# Tuning a helical minibinder against a Corynebacterium acyl carrier protein

The starting design is a 63-residue minibinder that lays two helices against the meromycolate extension acyl carrier protein from Corynebacterium. All structures and binding changes here come from a computational model, and none are measured.

Target: MSSDFSAALQAHFNSQQEATSPKDSDTYGQLTALIEKVSGVDSESIERDARLADLGISSLALVELTVRAEEAFKVQFDEGTVLNFDTVGDVAAYIDERKD

Starting binder: VRKSFKRFLIRKLEEILEEIEKKIRRLRRGKGRESRREIEELEKEKEKVEELLKILMDKLEKK

Folding the sequences together gives this model.
Amino acid sequence: MSSDFSAALQAHFNSQQEATSPKDSDTYGQLTALIEKVSGVDSESIERDARLADLGISSLALVELTVRAEEAFKVQFDEGTVLNFDTVGDVAAYIDERKD
Amino acid sequence: VRKSFKRFLIRKLEEILEEIEKKIRRLRRGKGRESRREIEELEKEKEKVEELLKILMDKLEKK
Repeated sequence: MSSDFSAALQAHFNSQQEATSPKDSDTYGQLTALIEKVSGVDSESIERDARLADLGISSLALVELTVRAEEAFKVQFDEGTVLNFDTVGDVAAYIDERKD
Repeated sequence: VRKSFKRFLIRKLEEILEEIEKKIRRLRRGKGRESRREIEELEKEKEKVEELLKILMDKLEKK
């Protein structure tokens, strides 16, 4: 009885988990948490295609985010790349490519 | 971070710091209890800017 129930729960849970935990969810989740820490924007409200300019993040918060992300993810940002970031997902993808 | 990008961030932070100090100076010449609350918020931002400047300057010296 309990083993059949447990297997059914695990199959259902794995199905939902797979939809919500791709490989970049670690980077994306850490990035949105960091954005909330520096800016106060609710991390759960941040979508992957959300534009950085639309989040209402101050210039100071963006600089702090850059400094903190460099240390947290062990990646380097350059000014050409940072200026071309459009969405939160762009930043997460950039980090994911460089942190291995 | 590259040296030129770190210098860019430092320059940006220095501009923000000057803006903050300018606002504080203006509010101190003004009157009212409202100004005190704004000054306290600006002083917290100033402390953050100074912290980030220290981090970036330390990073420049290591390279």

On the binder's first helix, Phe5 nestles among target Thr66, Phe77, Asp78, Glu79 and Val82, while Leu9, Leu13 and Ile16 follow the target helix past Val63 to Leu60 and Ser59. On the second, binder Leu52 and Leu56 cover target Val67, and Lys48, Glu51 and Lys59 form salt bridges nearby.

Each round swaps binder residues in the parent, meaning the best design so far, and is judged against it.

## Round 1

The swaps are Lys48 to Gln and Leu52 to Glu. Lys48 lies along target Leu60 and pairs with Glu64, while Leu52 rests on target Glu64 and Val67.

Bottom line on this pair: far poorer predicted binding. The model cannot place the variant reliably. Losing a salt bridge while putting an acid beside target Glu64 is plausibly costly.

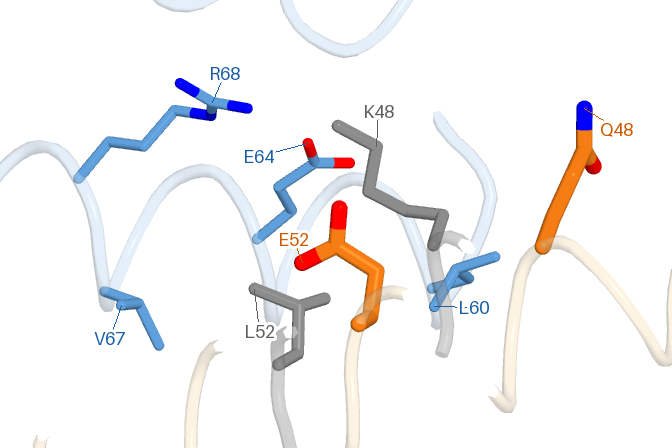
Leu52 to Glu and Lys48 to Gln near target Leu60, Glu64, Val67 and Arg68, with old side chains gray, new ones orange and target residues blue. Only one of the repeated predictions is pictured each time, with dashes for its possible hydrogen bonds; a bond that most other predictions lack is treated as absent in the text.

## Round 2

Ile16, which touches target Ser59 and Leu60, goes to Val. Leu52, over target Glu64 and Val67, goes to Gly.

Model output for these swaps: severely impaired binding to the target. No dependable pose emerges. Both remove nonpolar surface, and glycine may also loosen the helix.

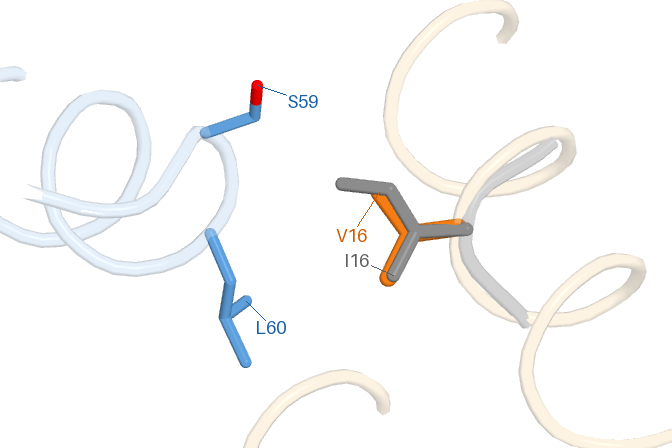
Ile16 to Val by target Ser59 and Leu60, with the variant overlaid on the parent's pose.

## Round 3

This round combines Phe5 to Lys, Leu9 to Asn, Leu13 to Phe and Leu56 to Phe. Phe5 occupies the target pocket around Phe77, Leu9 and Leu13 meet target Val63, and Leu56 meets target Val67.

The predicted call: much worse. The docking is uncertain, so no single swap can be blamed, but polar side chains probably make poor cover for this greasy surface.

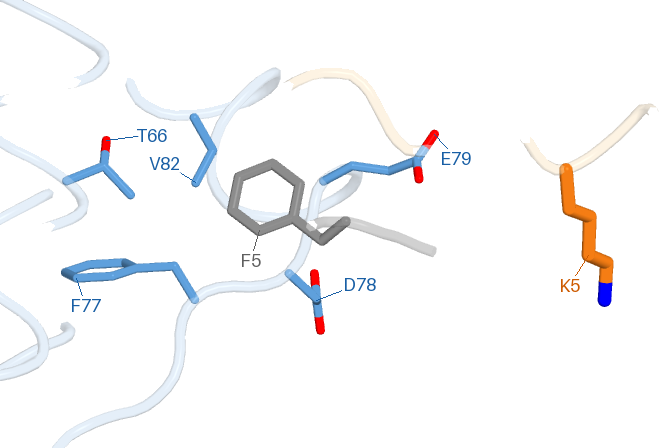
Phe5 to Lys among target Thr66, Phe77, Asp78, Glu79 and Val82, with the variant overlaid on the parent's pose.

## Round 4

Ser4 to Ala comes with Leu52 to Met. Ser4 only grazes target Glu79, whereas Leu52 sits against target Glu64 and Val67.

Bottom line here: poorer predicted binding, with no trustworthy pose. Flexible methionine may fill the space less snugly than branched leucine, though this round cannot separate the swaps.

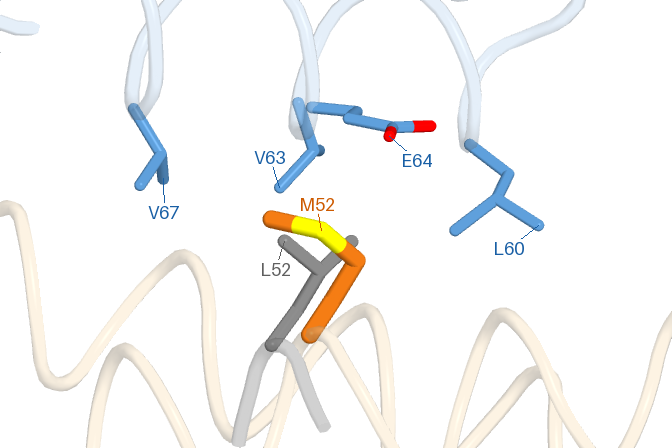
Leu52 to Met near target Leu60, Val63, Glu64 and Val67.

## Round 5

Ile16 to Val is paired with Lys48 to Ile. Both original residues touch target Leu60, and Lys48 also bridges to target Glu64.

Model output for the pair: impaired binding to the target. Val16 makes no lasting contact, and Ile48 only brushes target Glu64. Binder Phe5 also loses target Thr66, and binder Lys59 loses its bridge to Glu71. Shorter side chains seem to leave the Leu60 end of the site poorly held.

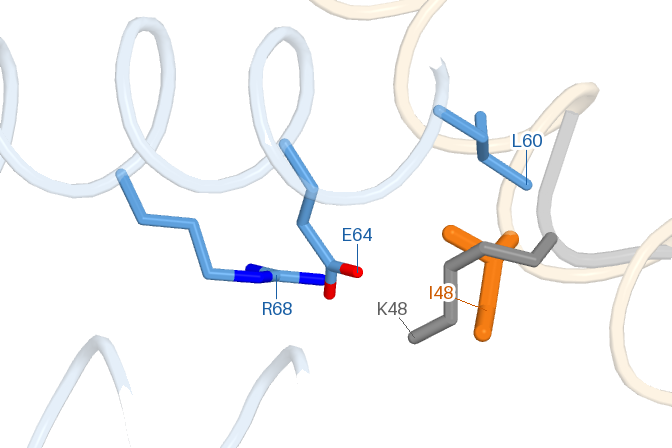
Lys48 to Ile near target Leu60, Glu64 and Arg68.

## Round 6

Phe5, in the target's Phe77 pocket, and Leu52, over target Glu64 and Val67, both become Tyr.

The call from the model: far worse. It finds no convincing placement. A hydroxyl may be hard to bury at position 5, and a ring may crowd position 52.

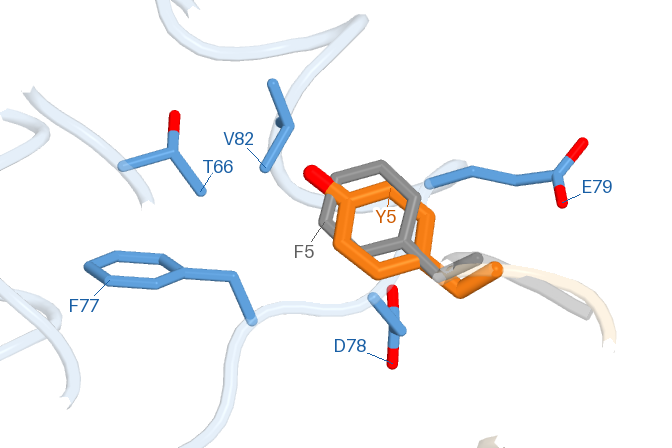
Phe5 to Tyr among target Thr66, Phe77, Asp78, Glu79 and Val82, with the variant overlaid on the parent's pose.

## Round 7

The swaps are Phe5 to Leu, Lys12 to Glu, Lys48 to Glu and Leu56 to Gln. Lys12 has no regular partner, while Phe5, Lys48 and Leu56 engage the target's Phe77 pocket, Glu64 and Val67, respectively.

Bottom line on this set: much poorer predicted binding. The pose is unreliable. Likely liabilities include reduced nonpolar cover and a charge reversal facing target Glu64.

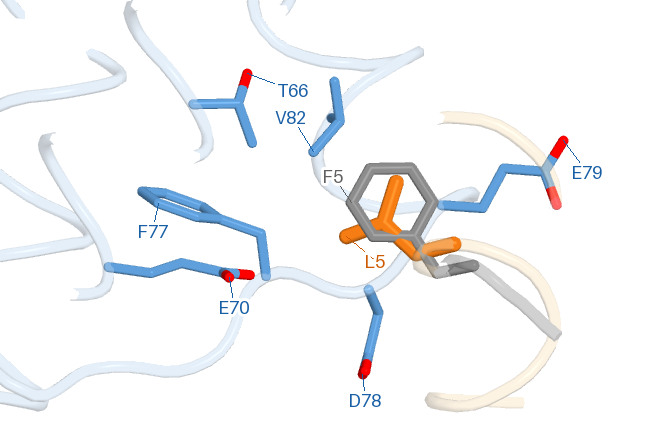
Phe5 to Leu near target Thr66, Glu70, Phe77, Asp78, Glu79 and Val82.

## Round 8

Val1 to Ser comes with Val49 to Ala. Val1 has no stable contact at the binder's tip, and Val49 leans on target Leu60.

Model output for these two: improved binding to the target, so this becomes the parent. Ser1 skims target Asp78 and Glu79, Ala49 only just reaches Leu60, and binder Lys59 loses its hold on target Glu71. These contacts do not explain the gain. Serine might suit the acidic surroundings, and alanine favors helices more than valine does.

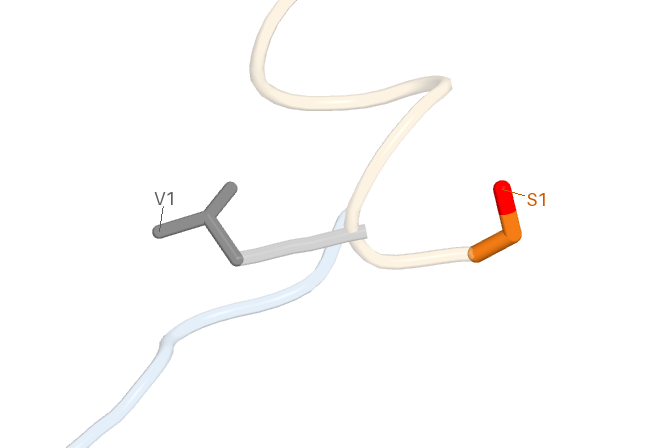
Val1 to Ser, with the old binder overlaid on the new pose and no target residue close enough to draw.

## Round 9

Glu51, salt-bridged to target Arg68, goes to Ala. Leu52, against target Glu64 and Val67, goes to Val.

The predicted call: worse. Val52 keeps those partners and binder Ala49 settles onto target Leu60, but Ala51 makes no steady contact. The lost bridge is a likely cost, and valine's shorter reach may add to it.

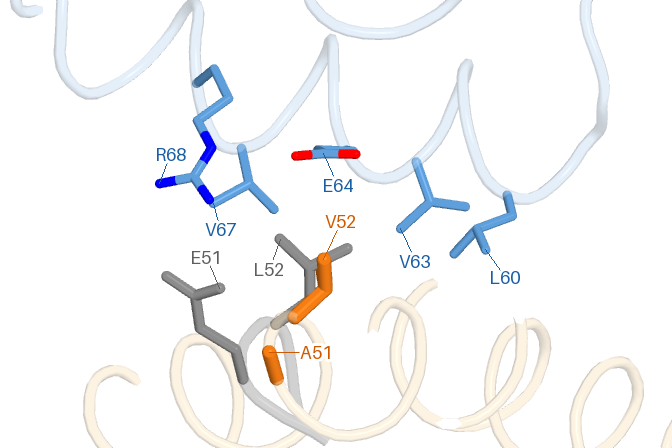
Leu52 to Val and Glu51 to Ala near target Leu60, Val63, Glu64, Val67 and Arg68.

## Round 10

Here it is Leu13 to Met and Lys48 to Arg. Leu13 touches target Val63, and Lys48 contacts target Leu60 and Glu64, close to the like-charged Arg68.

Bottom line on the two: poorer predicted binding. Met13 reaches target Leu60 as well as Val63, and Arg48 keeps the Glu64 bridge but leaves Leu60. Binder Ala49 gains target Leu60 and Lys59 regains Glu71, yet binder Glu51 loses Arg68 and Ile55 loses Val67. Keeping the charge apparently does not guarantee the same fit.

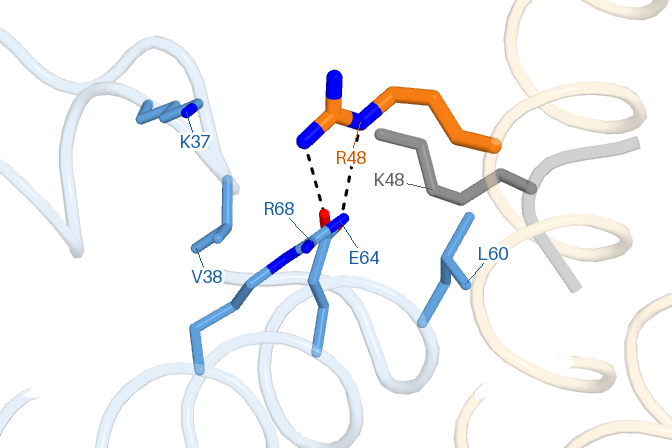
Lys48 to Arg with target Lys37, Val38, Leu60, Glu64 and Arg68.

## Round 11

The swaps are Glu47 to Ala, Leu53 to Met, Lys59 to Arg and Lys63 to Leu. Of these, only Lys59 touches the target, lightly, at Glu70 and Glu71.

Model output for the set: improved binding to the target, making it the new parent. Arg59 bridges to target Glu70 and Glu71 and hydrogen-bonds to the backbone of Val67. Binder Leu63 grazes target Gln76, binder Lys6 gains a bridge to Glu70, and Ala47 and Met53 stay off the interface. Arginine's broad charged group, able to engage several oxygens at once, is a plausible explanation, but no variant isolates it.

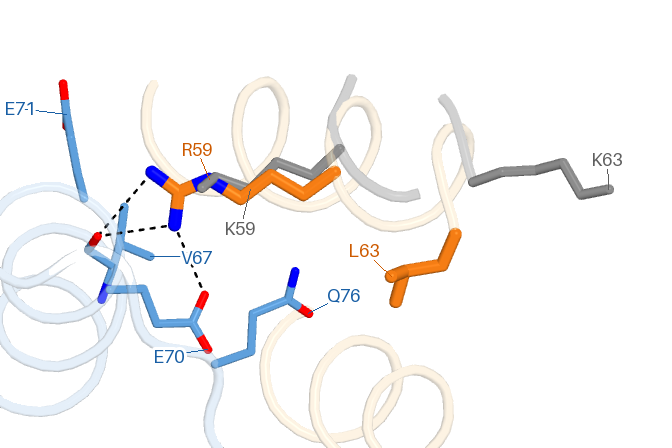
Lys59 to Arg and Lys63 to Leu near target Val67, Glu70, Glu71 and Gln76.

## Round 12

Gly32 to Ser, in the binder's loop, joins Glu50 to Tyr on the second helix. Neither original residue has a steady target contact.

The call, as modelled: no real difference, so the parent stays. The new side chains also stay clear of the target, which probably explains the indifference.

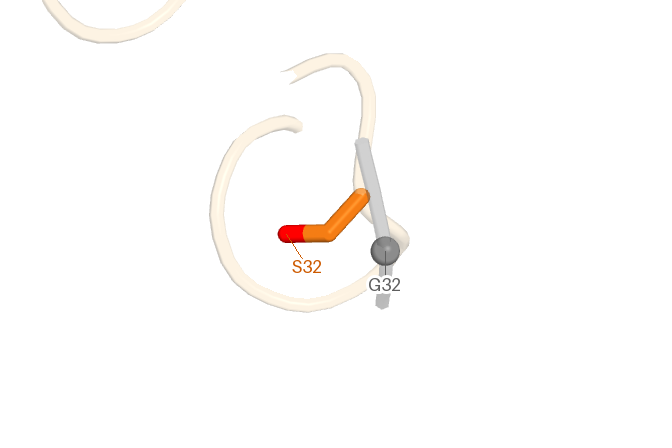
Gly32 to Ser, with no target residue close enough to draw.

## Round 13

Ser4 to Ala is combined with Gly32 to Ser. In this parent Ser4 hydrogen-bonds to target Glu79, while Gly32 lies away from the interface.

Bottom line this time: predicted binding essentially unaffected, and the parent is kept. Ala4 merely brushes target Glu79, so that hydrogen bond looks dispensable. This also points to Leu52 to Met as the likelier problem in round 4, although that parent was different.

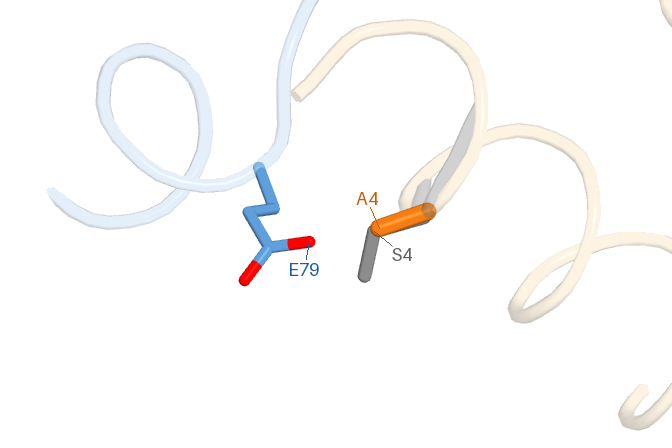
Ser4 to Ala beside target Glu79.

## Round 14

The swaps are Ser1 to Arg, Leu13 to Phe, Arg59 to Ala and Leu63 to Gln. Leu13 meets target Val63, and Arg59 holds target Val67, Glu70 and Glu71. Ser1 lightly touches target Asp78 and Glu79, as Leu63 does Gln76.

Model output for this combination: greatly impaired binding to the target. No pose is credible. Alanine cannot reproduce arginine's polar network, and Phe13 may be too bulky.

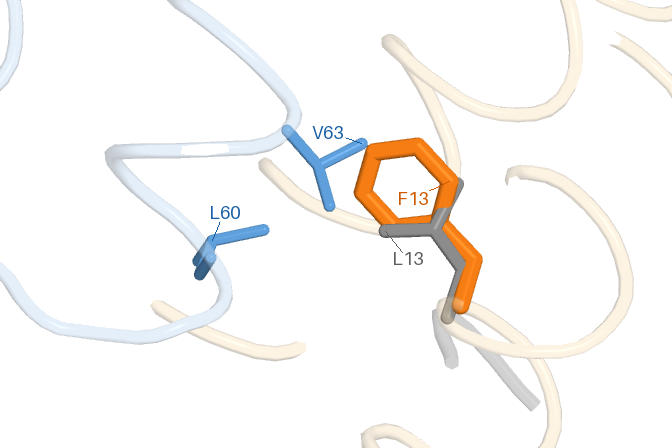
Leu13 to Phe near target Leu60 and Val63.

## Round 15

This round makes Phe5 to Leu, Leu9 to Met, Ile55 to Leu and Leu56 to Pro. Phe5 fills the target's Phe77 pocket, Leu9 touches target Val63 and Thr66, and Ile55 and Leu56 cover target Val67.

The predicted call: far worse. Met9 keeps its partners, but Leu5 retains only target Phe77 and Asp78, and Leu55 and Pro56 lose Val67. Binder Arg2 and Phe8 pick up contacts, while binder Lys6 loses target Glu70 and Gln76 and Glu51 loses Arg68. Proline probably distorts the second helix, and leucine seems to underfill the pocket.

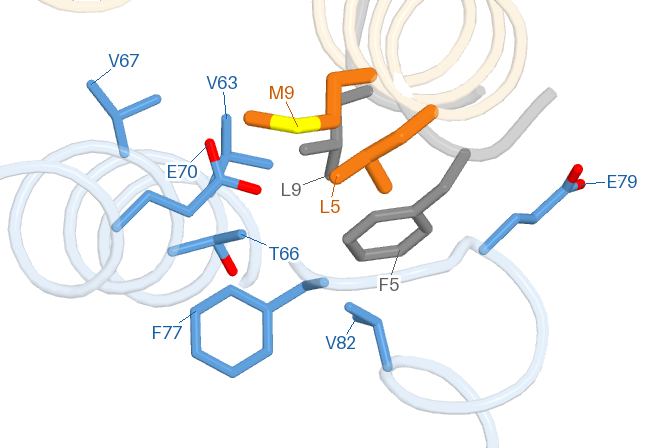
Phe5 to Leu and Leu9 to Met near target Val63, Thr66, Val67, Glu70, Phe77, Glu79 and Val82.

## Round 16

Phe5 to Leu and Leu9 to Val change residues that flank target Thr66. Glu51 to Tyr and Arg59 to Tyr change the partners of target Arg68 and of Glu70 and Glu71, respectively.

Bottom line on these swaps: far poorer predicted binding. The model settles on no reliable arrangement. Smaller nonpolar side chains and lost charge pairs could both contribute.

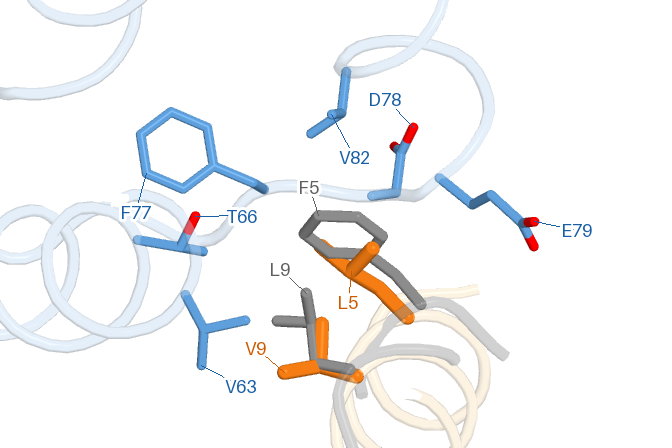
Phe5 to Leu and Leu9 to Val near target Val63, Thr66, Phe77, Asp78, Glu79 and Val82.

## What this target wants

The best design comes from round 11. It carries Val1 to Ser and Val49 to Ala from round 8, plus Glu47 to Ala, Leu53 to Met, Lys59 to Arg and Lys63 to Leu. Its interface is confidently modelled, and it is predicted to bind far better than the start.

Final binder: SRKSFKRFLIRKLEEILEEIEKKIRRLRRGKGRESRREIEELEKEKAKAEELMKILMDRLEKL

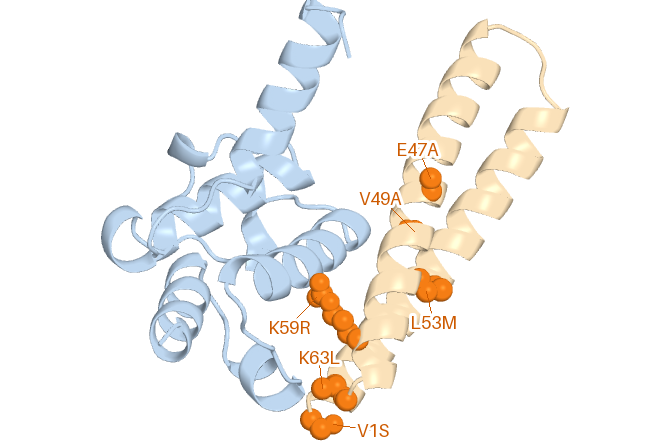
The final complex, with the target pale blue, the binder pale orange and side chains that differ from the start as orange spheres.

The predictions favor keeping the nonpolar center intact. That means binder Phe5 in the pocket by target Phe77 and Val82, and aliphatic Leu9, Leu13, Ile16, Leu52, Ile55 and Leu56 along target Leu60, Val63 and Val67. Every variant that changed Phe5 or Leu52 fares worse in the model, though always with other swaps present.

Around that center, they favor complementary charges: binder Lys48 for target Glu64, Glu51 for Arg68, Lys6 for Glu70, and Arg59 for Glu70 and Glu71. Binder positions 4, 32 and 50 appear tolerant of the swaps tried. The predictions argue against polar, smaller or bulkier replacements in the center, proline in a contact helix, and removing or reversing the paired charges.